# Fitting a minibinder to a PRC-barrel domain

The surface covered by the binder combined a hydrophobic patch, a protruding loop and a charged rim rich in arginine. It belonged to a PRC-barrel domain-containing protein from Novosphingobium, and the binder was a helical miniprotein of 78 residues. All structures here were computed rather than measured, so every effect on binding should be read as a prediction.

Target sequence: MKSLLLALTALTLSAPAFAADAPVIDRNEAIFSAEGTKLGKIDRVLPGADGTASTVRVIYRGKFITIPVQTLSTGEKGLTTSLTNAELKKL

Starting binder: ENMVEYYFKRIMRLVRRIYRVLRNNGIDDSEAYTYARAVREEAKEAREAEDLETLIDIYSNMWKFIKSRKKLKILFGV

In silico complex, binder last:
Amino acid sequence: MKSLLLALTALTLSAPAFAADAPVIDRNEAIFSAEGTKLGKIDRVLPGADGTASTVRVIYRGKFITIPVQTLSTGEKGLTTSLTNAELKKL
Amino acid sequence: ENMVEYYFKRIMRLVRRIYRVLRNNGIDDSEAYTYARAVREEAKEAREAEDLETLIDIYSNMWKFIKSRKKLKILFGV
Repeated sequence: MKSLLLALTALTLSAPAFAADAPVIDRNEAIFSAEGTKLGKIDRVLPGADGTASTVRVIYRGKFITIPVQTLSTGEKGLTTSLTNAELKKL
Repeated sequence: ENMVEYYFKRIMRLVRRIYRVLRNNGIDDSEAYTYARAVREEAKEAREAEDLETLIDIYSNMWKFIKSRKKLKILFGV
């Protein structure tokens, strides 16, 4: 009987909107290219027009590049962009 | 004759120069140090892998970066 009230509190803890569509982005985590090449660590997370995270800035091959958050996912090595090395060099 | 060591040494020298240029253009110590650390780490990994192509790319991009004061202002808001 009393467990019904506990289930309601558990429902509020189960609102995982951030986990459903986007990976957790940590400034100190390395990012990998689609090919598995280590890009370096996130320098900062840049907001979009709506104030939510839109891009991450990384230092890659001696220059700053910005990677859209929408290309990021959690891979086996860690945070991974779907962009290839060739695409990243153009940024 | 060892081009890997040649470019690595040049990168390490140039990163110190870039650090000073960033500082002299009003960029925070922490941001300038972040760039220097990231480049050093990348260059060390490329040297260990004997990846000359990557070292040449790093060096070329570093020069392009410091030659463009307009890019510095855009990237750091100074």

In the starting model, binder Y35, A38, F65, L75 and F76 covered the patch formed by target I59 and F64. Binder T54, D57, I58 and N61 gathered around the target's loop residue R61, while binder E31 reached target R44 on the rim. Each mutant was made from the working design, the best one up to that point, and compared with it.

## The charged edges

The first mutant carried E53→D in binder helix 3, where the glutamate only grazed target R61. It scored about level with the starting design, which was retained. The shorter aspartate found no lasting partner, suggesting that little depended on this contact.

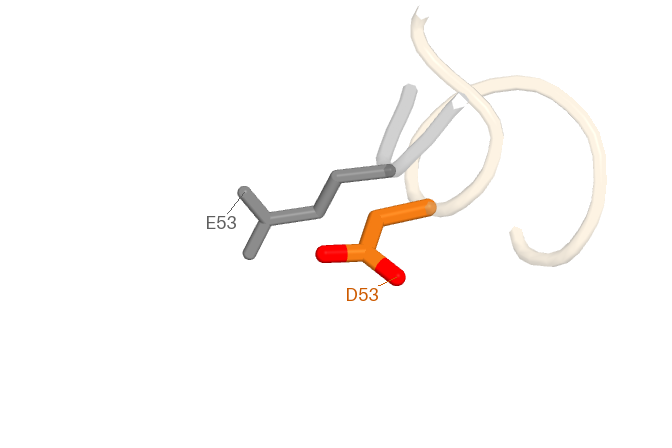
E53→D, with no target residue near enough to draw; close-ups show the old side chain in gray, the new in orange and target residues in blue. Here and below, any dashes link polar atoms that lie close in one sampled model; the discussion ignores those that don't recur across predictions.

In binder helix 2, E31→P replaced the glutamate that formed a salt bridge with target R44. This mutant underperformed in silico. Proline merely brushed target R57, and although binder T34 gained contact with target D43, binder L75 lost its backbone hydrogen bond to target R57 and binder F76 left target F64. Proline lacks an amide hydrogen and restricts the backbone, so it may have disturbed the helix.

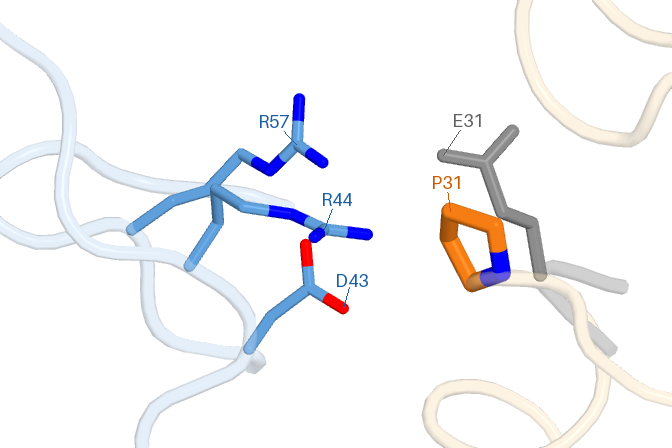
E31→P beside target D43, R44 and R57.

E31→Q removed the charge from the same salt bridge to target R44 while preserving side-chain length. The model saw essentially no difference, and E31 stayed. Glutamine made only slight contact with the arginine, so the bridge appeared dispensable, and proline's penalty probably had another source.

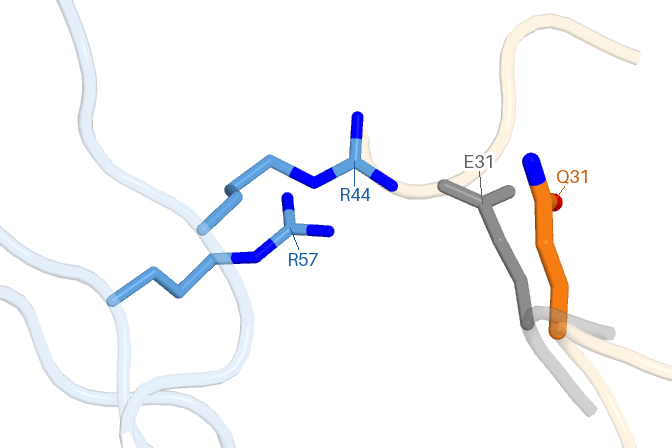
E31→Q beside target R44 and R57.

## Around target R61 and F64

M62→Q in helix 3 was combined with L75→I in helix 4. The methionine had lightly touched target G62, while the leucine lay against target F64 and hydrogen-bonded through its backbone to target R57. The double mutant scored below the working design. Both new residues kept the old contacts, which left the loss unexplained, and neither mutation could be blamed individually.

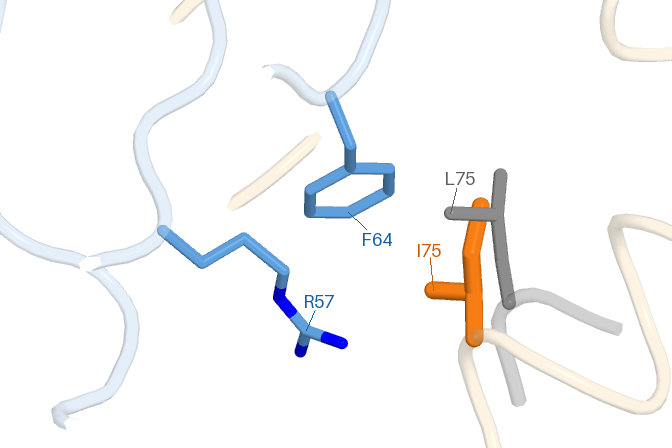
L75→I, from the double mutant, with target R57 and F64.

L75→D put a charge in place of that leucine beside target F64 and R57. It brought neither a predicted gain nor a loss and was not adopted. Aspartate preserved both the packing and the hydrogen bond. A backbone bond needs no particular side chain, which may explain the tolerance.

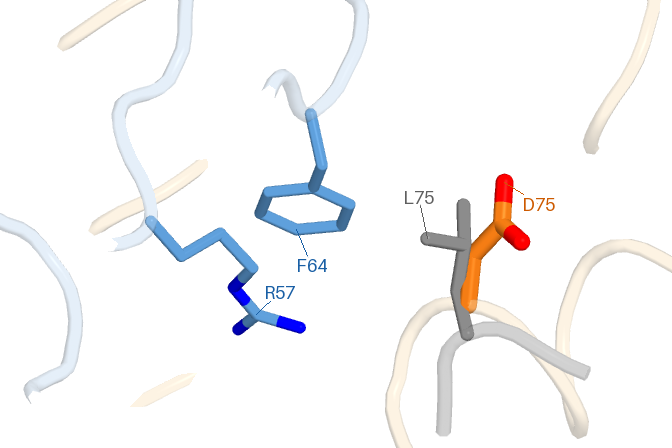
L75→D with target R57 and F64.

I58→L rearranged the branching of a helix 3 side chain that rested against target R61. The mutant outperformed the starting design in silico and became the working design.

Leucine still met the arginine, but contacts shifted elsewhere. Binder E31 gained a salt bridge with target R57 while nearing the like-charged target D43, and binder E53 paired with target K89. Binder Y35 and L75 drew back from target F64, and L75 lost its bond to target R57. The new shape may have let the binder settle differently against the loop.

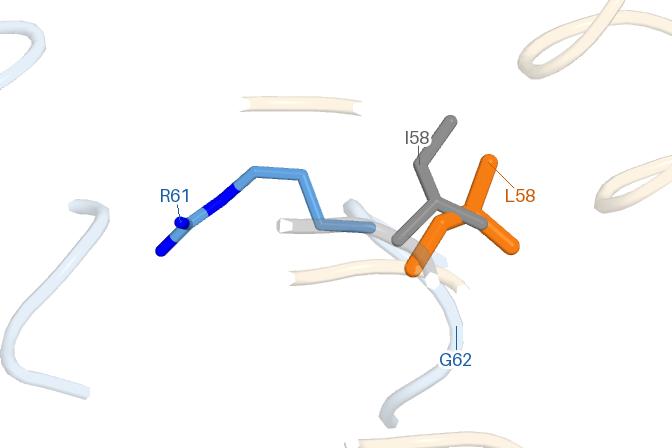
I58→L next to target R61 and G62.

One helical turn away, T54→F exchanged a small polar residue, also lying against target R61, for an aromatic ring. The result was a predicted loss. Phenylalanine kept that contact and binder Y35 and L75 returned to target F64, but binder R37 approached the like-charged target K41, and binder F76 lost a backbone hydrogen bond to target R57. The ring was perhaps too bulky to fit without displacing its surroundings.

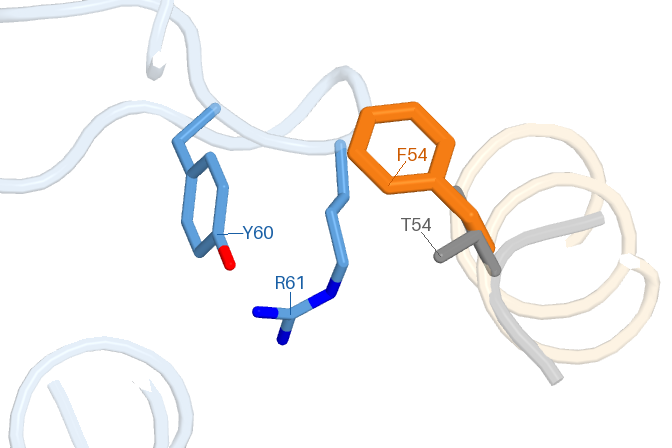
T54→F near target Y60 and R61.

## The face of helix 2

T34→R lengthened a residue that had only skimmed target D43 and I59. The mutant scored much like the working design, which stayed unchanged. Arginine formed a salt bridge with target D43 and a hydrogen bond with target N28, but also pressed against the positive target R27. Binder E31 traded target R57 for R27, and binder T54 lost its packing with target R61. These gains and costs may have cancelled.

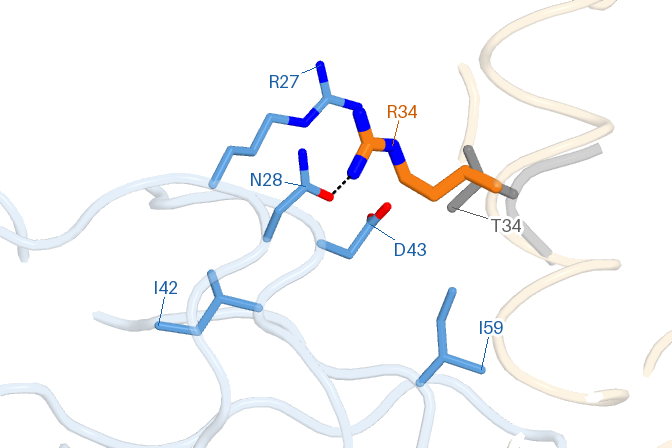
T34→R among target R27, N28, I42, D43 and I59.

V39→E introduced an acid where valine sat at the fringe of target I59 and G62. By the model, this mutant was far less likely to bind. It could not be placed reliably on the target, so there were no contacts to interpret. One plausible cause was the cost of stripping water from a carboxylate beside a hydrophobic patch.

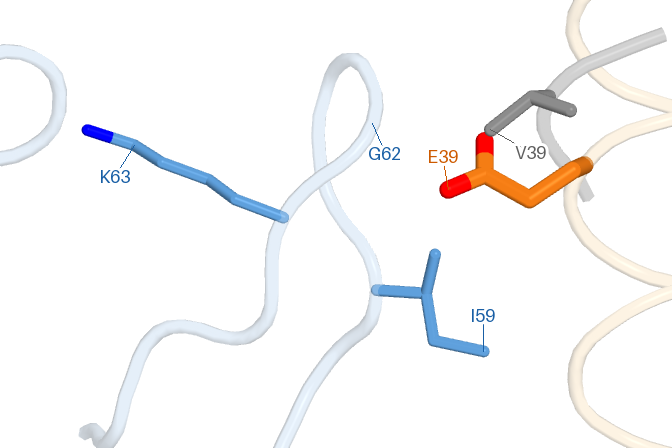
V39→E near target I59, G62 and K63.

E31→D shortened the acid that now bridged target R44 and R57 and lay near target D43. The predicted effect was negligible, and glutamate was kept. Aspartate paired with target R27 and R44 instead. Binder Y35 regained target F64 and binder L75 replaced F76 in bonding to target R57, while binder E53 lost target K89. With several arginines within reach, the rim seemed to accept either length.

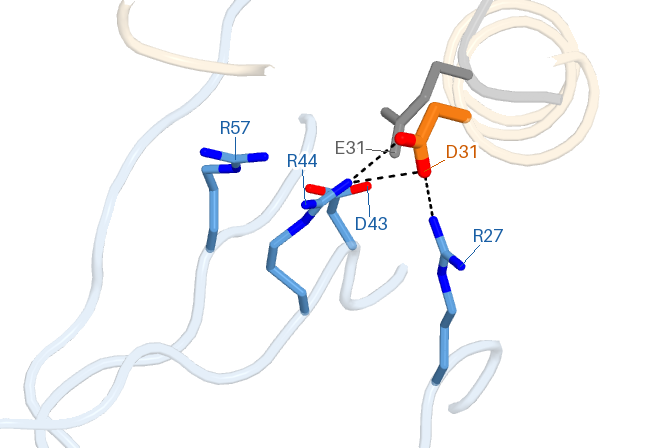
E31→D among target R27, D43, R44 and R57.

Y35→A removed a ring that covered target I59 and G62 and hydrogen-bonded to the backbone of G62. The mutant scored below the working design. Alanine made only glancing contacts, and the binder shifted: its A38 moved from target I59 to D43, its V39 met target F64, and its E42 exchanged a bond to target R61 for contact with target I59. Tyrosine, offering both a broad surface and a hydroxyl, probably held the helix in register.

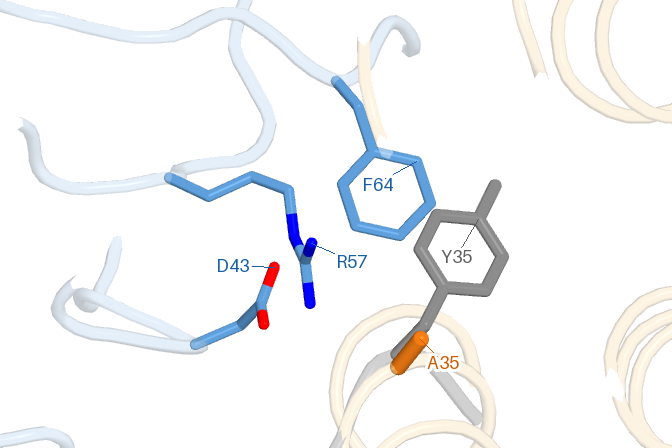
Y35→A with target D43, R57 and F64, the old binder laid onto the new pose.

## The binder's tail and the target's loop

V78→I enlarged the binder's terminal residue, which had faint contact with target R44. It underperformed in silico. Isoleucine found no stable partner, binder T54 slipped off target R61, and binder F76 lost its backbone bond to target R57. Why so small a change had these effects was unclear.

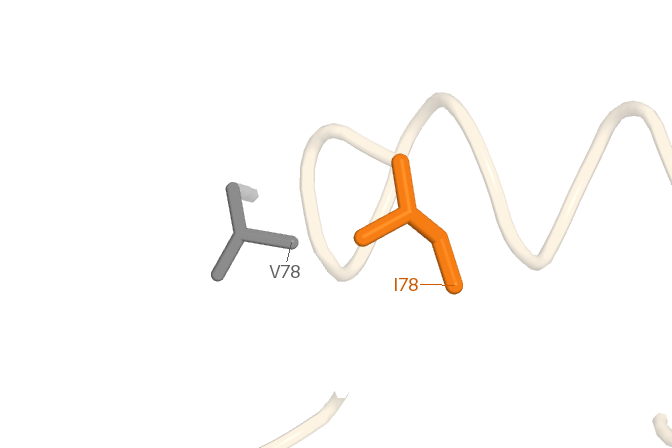
V78→I, the old binder laid onto the new pose, with no target residue near enough to draw.

V39→E and T54→F were then combined, replacing the valine near target I59 and G62 and the threonine against target R61. The predicted loss was large, and the model gave no dependable placement. V39→E alone had done the same, so there was no sign that the ring compensated for it.

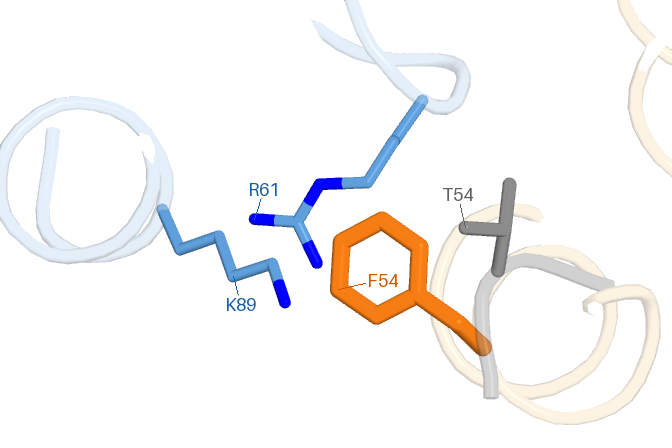
T54→F with target R61 and K89, the double mutant laid onto the earlier design's pose.

V78→L offered another replacement for the valine at the edge of target R44. This mutant was about as likely to bind as the working design, by the model, and was set aside. Leucine kept the same faint contact. Since it is an isomer of isoleucine, added size alone could not account for the earlier loss here.

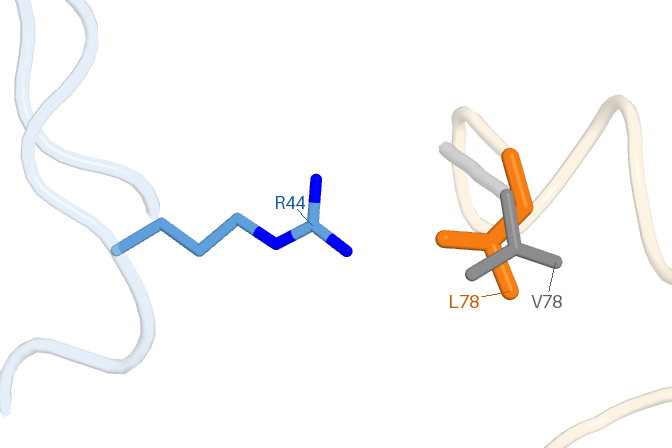
V78→L beside target R44.

L75→W placed a large aromatic group where leucine by now only brushed target R57 and F64. It scored below the working design. Tryptophan lay against target F64 and made a backbone hydrogen bond to target R57, but neighboring binder F76 lost its own bond to that residue. The ring may have rearranged the tail without adding useful grip.

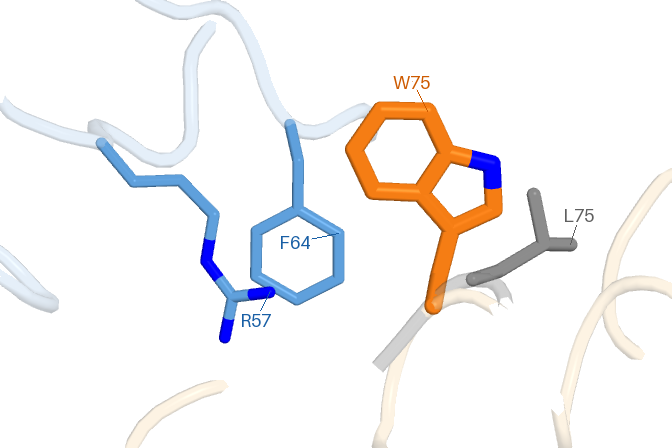
L75→W with target R57 and F64.

## Where helices 2 and 3 meet the target

E42→A trimmed a helix 2 glutamate that hydrogen-bonded to the backbone of target R61. This gave a predicted gain, and the mutant became the working design.

Alanine had no persistent target contact, yet binder E31 and Y35 both settled against target F64. Binder E31 gave up target R44, binder N61 left target K63, and binder F76 lost its bond to target R57. The glutamate may have cost more in desolvation than its hydrogen bond repaid, and alanine also favors helices.

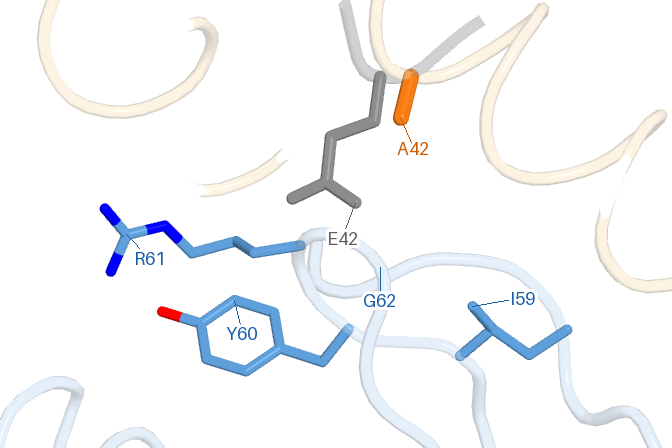
E42→A facing target I59, Y60, R61 and G62.

The next mutant paired T34→R, at the threonine skimming target D43 and I59, with L58→V, at the leucine against target R61. It outperformed the working design in silico, and both mutations were carried forward.

Arginine formed a salt bridge with target D43 despite the nearby positive charges of target R27, R44 and R57, while valine maintained the packing with target R61. T34→R had been neutral in an earlier background and L58→V was never tested alone, so the gain could be credited only to the pair.

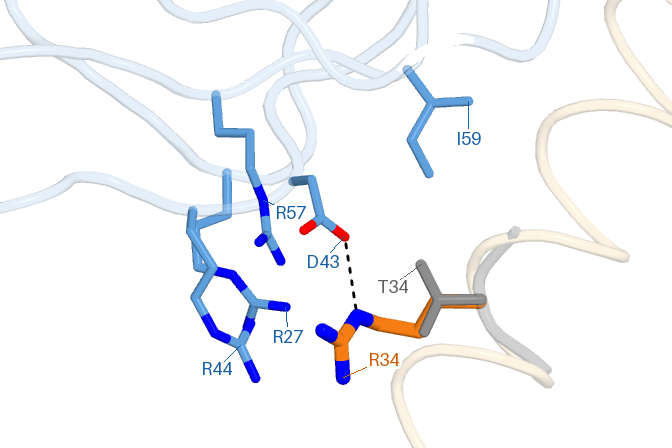
T34→R, from the double mutant, among target R27, D43, R44, R57 and I59.

T54→F was tested in this background, where threonine still rested against target R61. By the model, the mutant was much less likely to bind. The ring kept that contact, but binder E31 left target R57 and F64 for R44. New contacts from binder N61 to target K63 and binder L75 to target R57 evidently did not compensate, again suggesting that bulk here upset the wider fit.

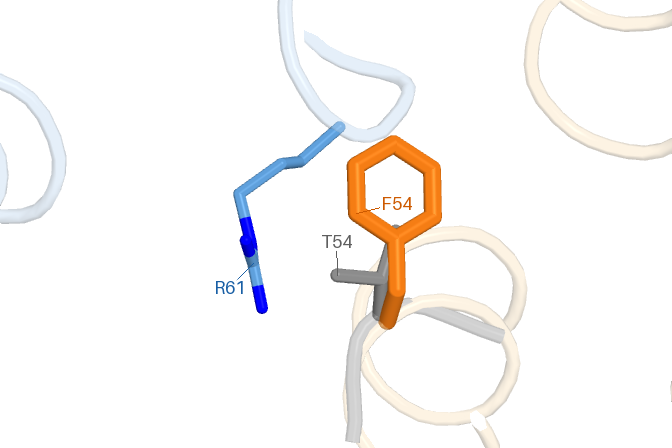
T54→F against target R61.

V39→E was also revisited, at the valine still just in reach of target I59 and G62. It scored far below the working design. This time glutamate was modelled against both residues, while binder R34 lost its salt bridge to target D43 and binder E31 lost target R57 and F64. Hydrogen bonds appeared from binder R34 to target I42 and binder L75 to target R57, but the outcome again fitted a charge poorly suited to nonpolar surroundings.

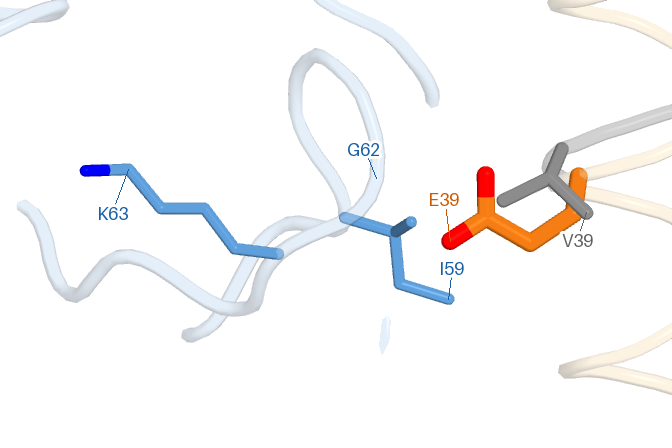
V39→E beside target I59, G62 and K63.

## The interface as a whole

The best design differed from the start by T34→R, E42→A and I58→V, the last by way of leucine. It scored far above the starting design, and its interface was predicted with confidence. That interface also included a salt bridge from binder E45 to target K38.

Final binder: ENMVEYYFKRIMRLVRRIYRVLRNNGIDDSEAYRYARAVREAAKEAREAEDLETLIDVYSNMWKFIKSRKKLKILFGV

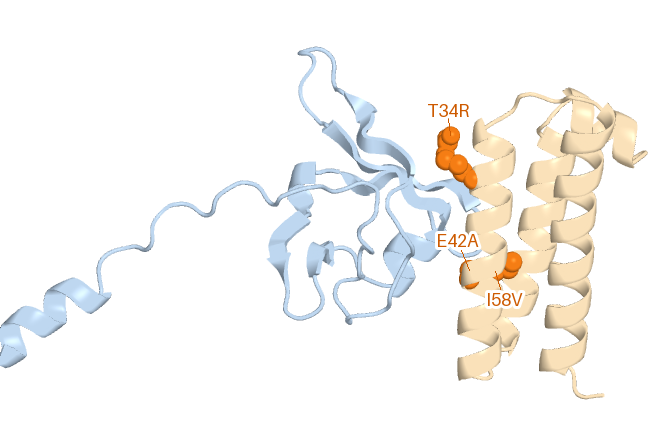
The final complex, with the target in pale blue, the binder in pale orange and side chains that differ from the start as orange spheres.

The predictions favored covering target I59, G62 and F64 with binder Y35, supported by A38 and F65, although those two were never varied. They preferred valine to glutamate at binder position 39, and alanine to glutamate at 42.

Around target R61, the modelled interface relied on compact threonine at binder position 54, an aliphatic side chain at 58, a salt bridge from D57 and a hydrogen bond from N61 to the target backbone, the latter two also untested. The rim was more permissive: binder position 31 accepted glutamate, aspartate or glutamine, and arginine at 34, facing target D43, was favored in combination with V58.

The changes to avoid, by these predictions, were above all an acid at binder position 39 and a bulky ring at 54, followed by proline at 31, loss of the tyrosine at 35, tryptophan at 75 and isoleucine at 78.